# Side-chain substitutions in a minibinder against the chaperone Skp

The helical site considered here, on the outer membrane chaperone Skp from Alphaproteobacteria, posed a problem of mixed chemistry. Its nonpolar side chains lay among glutamates, arginines and glutamines, so a binder had to cover greasy patches without leaving the neighboring polar groups short of partners. All structures and binding outcomes below were computed, and none is an experimental observation.

Target sequence: MEFNIPIPFAVLDVQVILRDAAAVKDIREQITKYGTKFEEEIEKERNEIRNANQELARQRTILSPEAFAGKRQQFEQRVVDVQKLVQQRQQELDVSRNEAMNTVNQAYMKIVSDIAAERNLALIVRKDQTAFSTPALDVTKEILDRLDKQLPKVKVAEPGKDAAKSKVAKPGKK

Starting binder, 63 residues: MEELIKEFAQGFLELLEKYVRPFLEITFDYLKTLYGASEEELEREFREAFKEYGAKPEKYFDD

The two are predicted to dock like this:
């Protein structure tokens, strides 16, 4: 319920927004799907390394010391290459997630600004930074309702592709 | 061996913990086969390498 006393303050609970916003849930679902594909890729690489290790053990008894040393170095380099691949995929996933979350943040900040202007608020503070606030000051549900209506989904760009194109097709009201 | 362990350890520190342990197990199998090293020796060497790079080894081993 809206607070009707002429006090120029409101509170919001950012944690509720992050937990309950439809756009955030949509981003999380897409990130989970991309993460699953990434984990499948890593599992394939792990199995190939395991198989290569077993083959190397057999070749030790057959190959000359020099030939075996070459195969050993190839194996060791492959472990390093897989480490780099995993690091790269982690970074690419983070970039895609952050670009999508930035779109949500922009819409969220616009809604907060709109509410402040509409209600002539001088200050909106985070609820976790207050010892107490009455429910009438709390604009969290209104923010969430507006955010869900104007930005129910945000496309997360495929990791490793041009994440700059992950913006929502309809920007906020301006 | 020690130099290789340091190289692997450095690479592992760039990864989330959940990806490190599965590859660490394969790396142990490789080093046991190649050098005849014991599990205890390998754990000691990796712990030292992780510490050298400023990491807490407890993340990667059951203490």
């Amino acid at each position: 319920m809206e607070f009707n006393i002429p006090i120029p303050f409101a509170v919001l609970d950012v944690q509720v927004i992050l937990r309950d916003a439809a756009a955030v849930k949509d981003i999380r679902e897409q990130i989970t799907k991309y993460g699953t594909k990434f984990e499948e890729e890593i599992e394939k690489e792990r199995n190939e390394i395991r198989n290569a290790n077993q083959e190397l053990a057999r070749q030790r008894t057959i190959l000359s010391p020099e030939a075996f040393a070459g195969k050993r170095q190839q194996f060791e380099q492959r472990v390093v290459d897989v480490q780099k691949l995993v690091q790269q995929r982690q970074q690419e996933l983070d970039v895609s997630r952050n670009e999508a979350m930035n779109t949500v943040n922009q819409a969220y900040m616009k809604i907060v600004s709109d509410i402040a202007a509409e209600r002539n608020l001088a200050l909106i503070v985070r609820k976790d930074q207050t010892a107490f606030s009455t429910p009438a000051l709390d604009v969290t549900k209104e923010i969430l309702d507006r955010l869900d209506k104007q930005l129910p989904k945000v496309k997360v760009a495929e990791p490793g592709k041009d994440a700059a194109k992950s913006k929502v097709a309809k920007p906020g009201k301006k | 061996m020690e130099e290789l362990i340091k190289e692997f350890a450095q690479g592992f520190l760039e990864l989330l913990e959940k990806y490190v342990r599965p590859f660490l197990e394969i790396t142990f199998d490789y080093l046991k086969t190649l050098y005849g090293a014991s599990e205890e020796e390998l754990e000691r060497e990796f712990r030292e390498a992780f510490k050298e790079y400023g990491a807490k080894p407890e993340k990667y081993f059951d203490d």

The binder met the site with its first two helices and the loop between them. Each trial was made on, and compared with, the best design up to that point, termed the template.

## Trial 1: L4N

Carrying L4N, the binder was predicted to attach to the target far less firmly. Leu4, in binder helix 1, had rested against target Glu76, whereas the variant could not be placed reliably on the target. Asparagine is shorter and more polar than leucine and may have been a poor cover for the aliphatic part of the glutamate. Leu4 was retained.

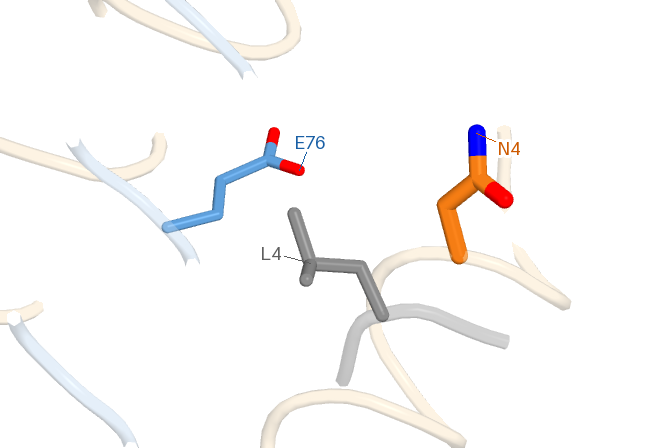
L4N beside target Glu76, with the variant laid onto the template's pose; the old side chain is gray, the new one orange and target residues blue. Only one of the repeated predictions is pictured each time, with dashes for its possible hydrogen bonds; the text goes by what most predictions agree on, which may be fewer bonds.

## Trial 2: Y19M and F23I

For the binder carrying Y19M and F23I, predicted association was strongly disfavored relative to the template. In binder helix 2, Tyr19 had covered target Phe38, Ile42, Val86 and Gln90, while Phe23 lay against target Ile42, Arg46, Ile49 and Val82. No dependable binding mode emerged for the variant. Removing both rings may have left this largely nonpolar patch underfilled, although the mutations were not separated. Neither was kept.

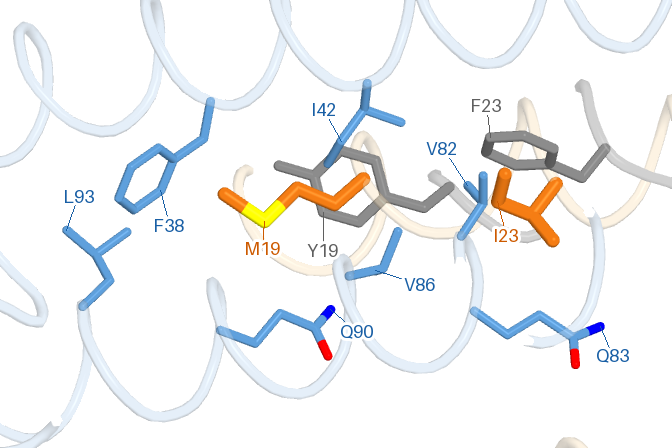
Y19M and F23I among target Phe38, Ile42, Val82, Val86 and Gln90.

## Trial 3: E7K

The computed effect of E7K was favorable for binding. Glu7, in binder helix 1, had only grazed target Val80, whereas Lys7 settled against it. The longer hydrocarbon stem of lysine plausibly supplied a nonpolar contact while leaving its charge in water. This variant became the template.

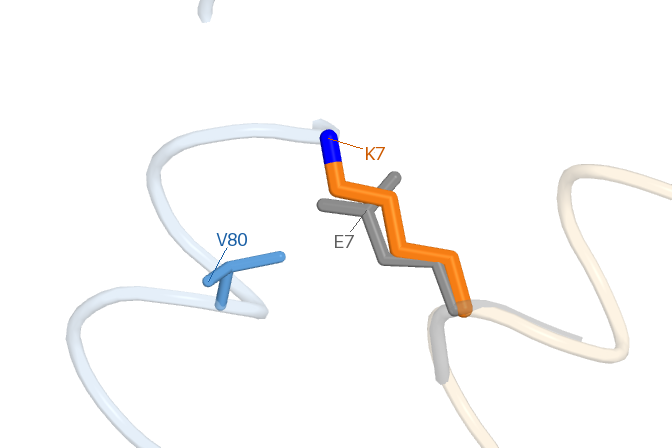
E7K next to target Val80.

## Trial 4: L16S

Against the target, the L16S variant was predicted to perform about on par with the template. Leu16, in the binder loop, had leaned on target Gln90 and hydrogen-bonded to it through the backbone. Serine preserved that bond and exchanged the packing for a side-chain hydrogen bond. Meanwhile, binder Glu14 lost its backbone bond to Gln90, and binder Tyr19 lost contact with target Glu39. Gains and losses may have offset each other, and the mutation was not adopted.

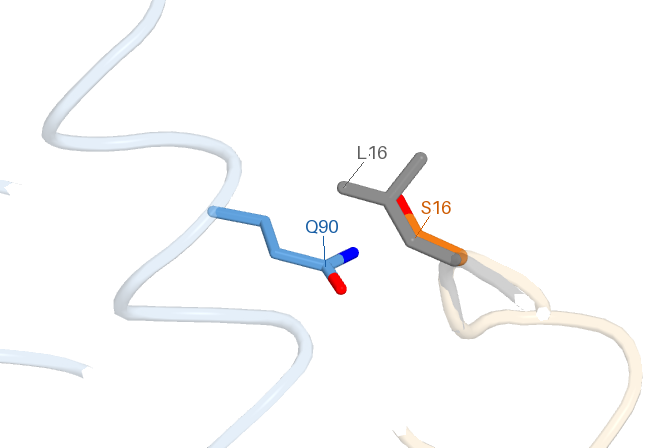
L16S next to target Gln90.

## Trial 5: Y30F

With Y30F in place, modelled engagement of the target was far worse than with the template. Tyr30, in binder helix 2, had sat among target Asn53, Leu56, Arg72, Phe75 and Glu76, forming a hydrogen bond to Glu76. Phenylalanine lost that bond and the contacts with Leu56 and Arg72, and new packing elsewhere did not compensate. Because the two residues differ only by a hydroxyl, that group probably both satisfied the carboxylate and positioned the ring. Tyr30 was retained.

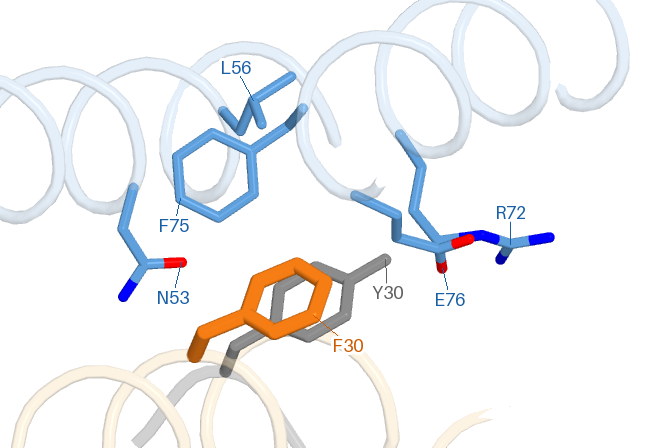
Y30F among target Asn53, Leu56, Arg72, Phe75 and Glu76.

## Trial 6: L16V

Carrying L16V, the binder was expected to attach about as firmly as the template. Valine reproduced both the packing of leucine against target Gln90 and its backbone hydrogen bond. Together with L16S, this suggested that the loop position depended little on its side chain. The template was unchanged.

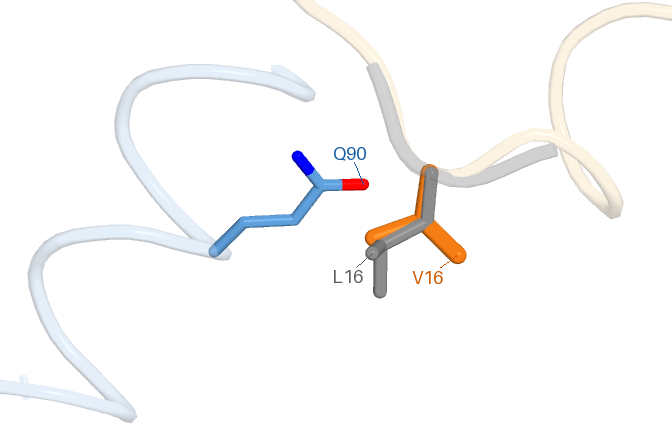
L16V next to target Gln90.

## Trial 7: F23N

For the binder carrying F23N, computed association was strongly disfavored relative to the template. The ring of binder Phe23 had occupied a patch that included target Ile42, Ile49 and Val82, and the variant had no well-defined position on the target. A small amide would probably pay to shed water there while finding few hydrogen-bond partners. The mutation was discarded.

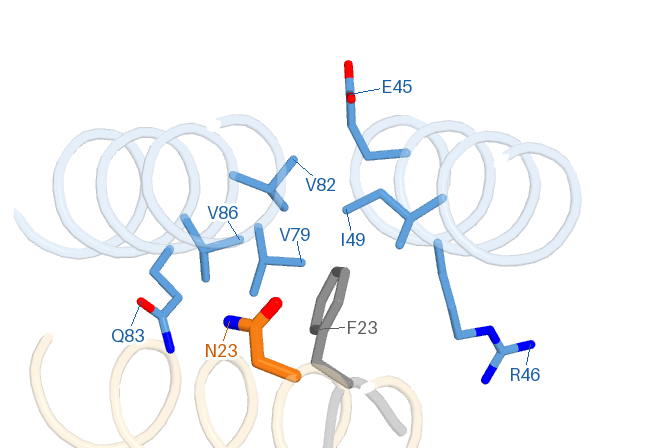
F23N laid onto the template's pose, near target Arg46, Ile49, Val79, Val82 and Val86.

## Trial 8: F8S and Y19F

The predicted effect of F8S with Y19F was highly unfavorable for binding. Phe8, in binder helix 1, had contacted target Glu76 and Val79 and made a backbone hydrogen bond to target Gln83. Binder Tyr19 had covered the patch around target Phe38 and Ile42. The variant's placement was too uncertain for contacts to be assigned. Replacing a ring with serine was the more drastic chemical change and thus the likelier cause, but it was not tested alone. The pair was rejected.

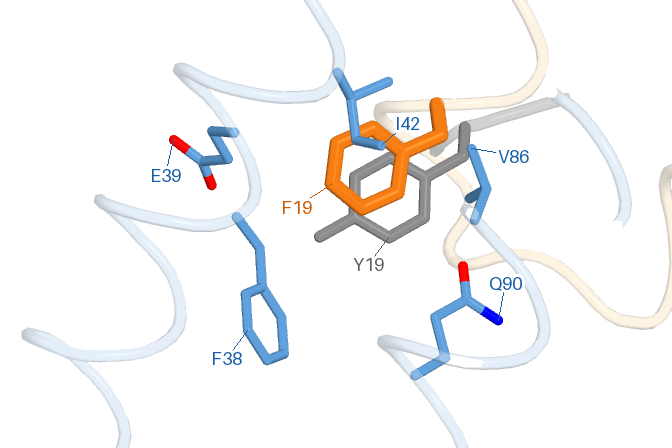
Y19F among target Phe38, Glu39, Ile42, Val86 and Gln90.

## Trial 9: E14G and L16D

Against the target, the variant with E14G and L16D was predicted to perform better than the template. In the binder loop, position 14 gave up its packing and hydrogen bond with target Gln87, and position 16 its packing with target Gln90, but both bonded to Gln90 through the backbone. Farther away, binder Leu34 gained a backbone hydrogen bond to target Arg60 and contact with target Phe68. The local contacts did not explain the improvement, although glycine may have eased the loop's conformation. Both mutations entered the template.

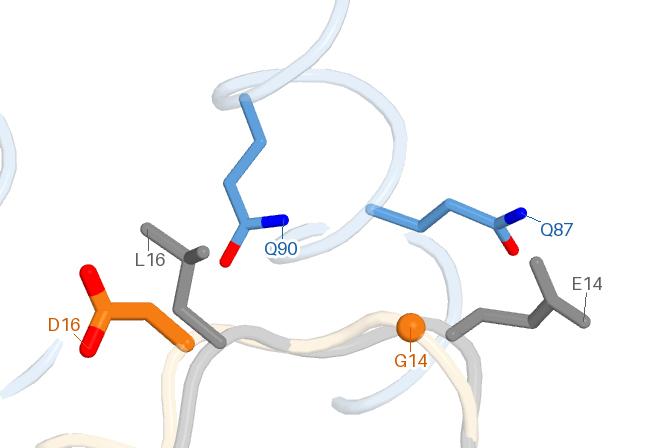
E14G and L16D beside target Gln87 and Gln90.

## Trial 10: F12M and F23L

With F12M and F23L in place, predicted engagement was worse than with the template. Phe12, in binder helix 1, had rested on target Gln83, which methionine scarcely reached. Binder Phe23 had spanned target Ile42, Glu45, Arg46, Ile49 and Val82, whereas leucine only brushed Val82 and Gln83. Binder Ile26 also lost contact with target Arg50. The reduced packing apparently outweighed a new salt bridge between binder Glu25 and target Arg46, and the pair was not adopted.

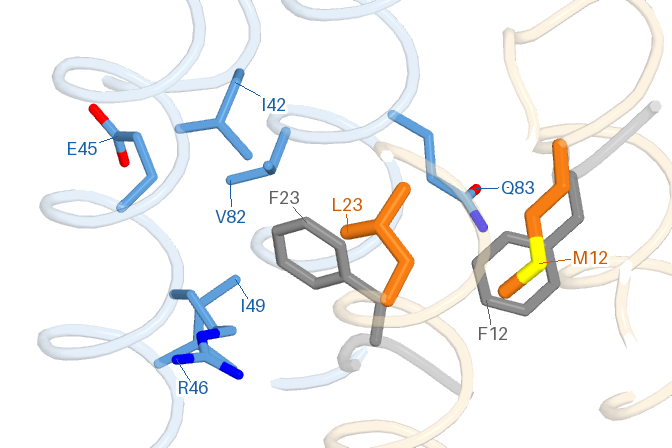
F23L and F12M with target Ile42, Glu45, Arg46, Ile49, Val82 and Gln83.

## Trial 11: Y30I and L34M

Carrying Y30I and L34M, the binder was predicted to attach far less firmly. In binder helix 2, Ile30 kept contact with target Asn53 and Phe75 and reached Ile49, but lost Leu56 and Glu76, including the hydrogen bond. Binder Met34 added target Leu56 to its contacts with Phe68 and Arg72 but lost the backbone bond to Arg60. The result agreed with Y30F in pointing to the tyrosine hydroxyl, though L34M may have contributed. Neither mutation was kept.

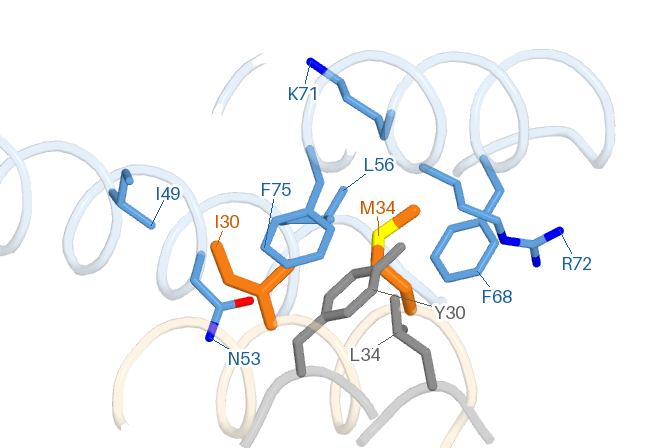
L34M and Y30I among target Ile49, Asn53, Leu56, Phe68, Arg72 and Phe75.

## Trial 12: L4H and F12L

For the binder carrying L4H and F12L, modelled association was strongly disfavored relative to the template. Binder His4 maintained contact with target Glu76 and added a hydrogen bond, while Leu12 largely lost the contact of Phe12 with target Gln83. Between them, binder Lys7 parted from target Val80, and binder Phe8 lost target Val79 and its backbone bond to Gln83. Helix 1 thus seemed less well seated despite the added bond. The template was retained.

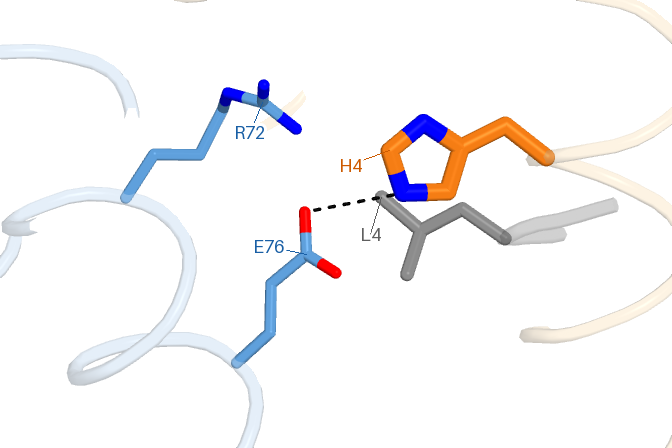
L4H beside target Arg72 and Glu76.

## Trial 13: I26K and Y35W

The computed effect of I26K with Y35W was highly unfavorable for binding. In binder helix 2, Ile26 had nestled against target Arg46, Ile49 and Arg50, while Tyr35 had made no persistent contact. No reliable complex was obtained for the variant. A lysine between arginines could have introduced repulsion while sacrificing nonpolar packing, although an effect of the bulky tryptophan could not be excluded. Both were discarded.

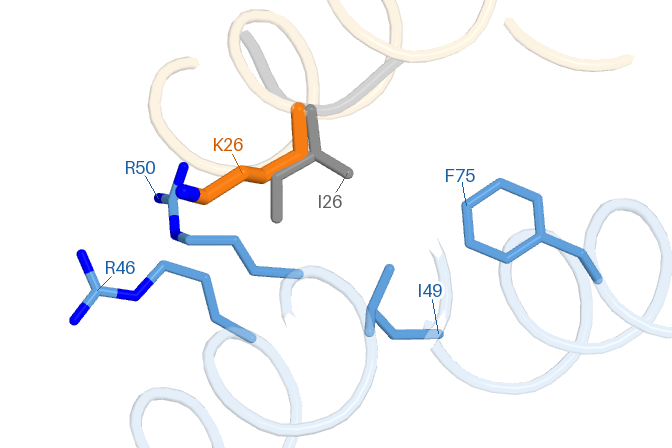
I26K laid onto the template's pose, near target Arg46, Ile49, Arg50 and Phe75.

## Trial 14: Y19F and F23V

Against the target, the variant with Y19F and F23V was predicted to perform about as well as the template. Binder Phe19 preserved the tyrosine's contacts with target Phe38, Glu39, Ile42 and Val86, suggesting that this hydroxyl was dispensable. Binder Val23 gave up the broad contacts of phenylalanine and merely skimmed target Val79, and binder Lys7 lost target Val80. The contacts did not explain why these losses were tolerated, but a ring at position 23 was evidently not essential in this setting. The template was unchanged.

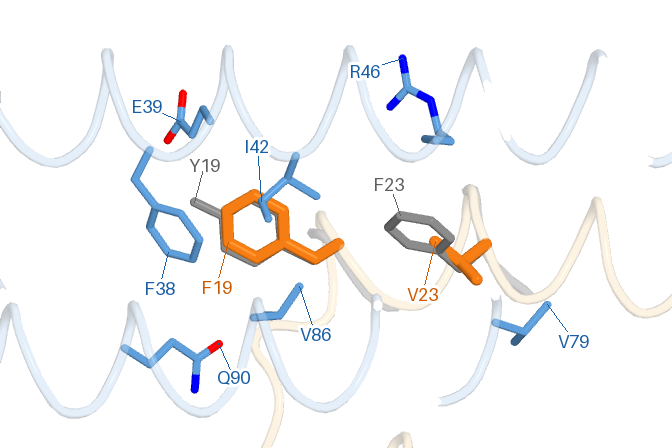
Y19F and F23V with target Phe38, Glu39, Ile42, Arg46, Val79 and Val86.

## Trial 15: F12M and P22M

With F12M and P22M in place, the target was predicted to be engaged better than by the template. Binder Met12 again made only marginal contact with target Gln83. In binder helix 2, Pro22 had touched target Arg46, and methionine extended this contact to target Ile42. Binder Phe23 shifted from Ile42 and Arg46 toward target Gln83 and Val86, and binder Glu25 formed a salt bridge with Arg46. Replacing proline may have improved both helix geometry and nonpolar coverage, but its contribution was not isolated. Both mutations were carried forward.

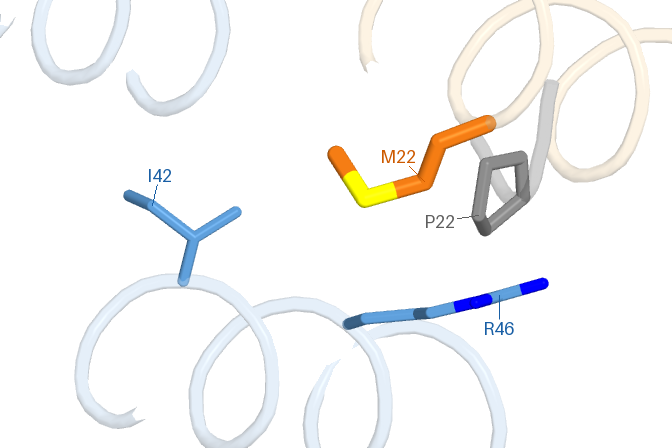
P22M beside target Ile42 and Arg46.

## Trial 16: L13R and L15Y

Carrying L13R and L15Y, the binder was expected to attach far less firmly. In the binder loop, Arg13 lost the backbone hydrogen bond that Leu13 had made to target Gln87 and found no lasting partner. Binder Tyr15 kept the leucine's contacts with target Val86 and Gln87, and also lay against Gln83 and bonded to its backbone. Despite further gains elsewhere, binder Leu4 and Phe8 lost target Glu76, and binder Lys7 lost target Val80. The altered loop may have displaced helix 1, and the pair was rejected.

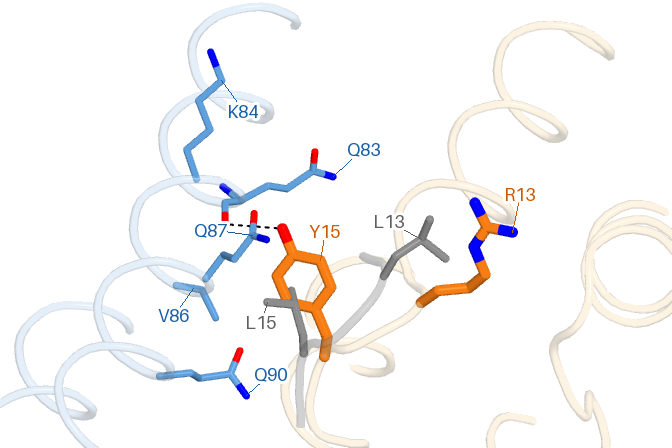
L15Y and L13R with target Gln83, Lys84, Val86, Gln87 and Gln90.

## The design carrying E7K, F12M, E14G, L16D and P22M

The best design overall was that of trial 15, which included the mutations from trials 3 and 9. It was predicted to bind far better than the starting binder, and its interface was modelled with confidence.

Final sequence: MEELIKKFAQGMLGLDEKYVRMFLEITFDYLKTLYGASEEELEREFREAFKEYGAKPEKYFDD

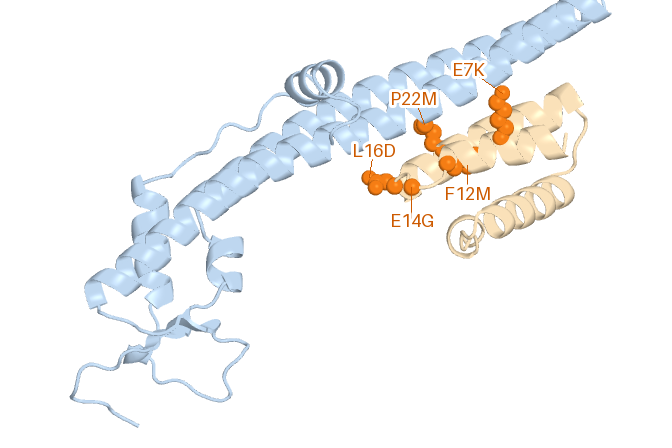
The whole final complex, with the target pale blue, the binder pale orange and side chains that differ from the start shown as orange spheres.

## What the predictions favored

In binder helix 1, the predictions favored nonpolar Leu4 and Phe8 over the target surface formed by Glu76, Val79 and Val80, with Lys7 reaching Val80. In the loop, binder Leu15 covered target Val86 and Gln87, while positions 13, 14 and 16 bonded to target Gln87 or Gln90 through the backbone. Position 16 accepted varied side chains, and Gly14 with Asp16 was the preferred combination.

In binder helix 2, the favored pattern was an aromatic ring at position 19 and nonpolar side chains at 22, 23 and 26, together covering target Phe38, Ile42, Ile49, Val82 and Val86. Size alone did not account for the results at position 23. The clearest specific preference was for binder Tyr30, whose hydroxyl bonded to target Glu76, with binder Leu34 nearby against target Leu56 and Phe68. Binder Lys18 and Glu25 formed salt bridges with target Glu39 and Arg46, respectively, although neither position was varied.

The predictions argued against asparagine at binder position 4 or 23 and against removing the Tyr30 hydroxyl. Paired mutations also cast doubt on serine at 8, lysine at 26 and larger, more polar residues at 13 and 15. Added hydrogen bonds did not rescue variants in which helix 1 lost its packing against the target.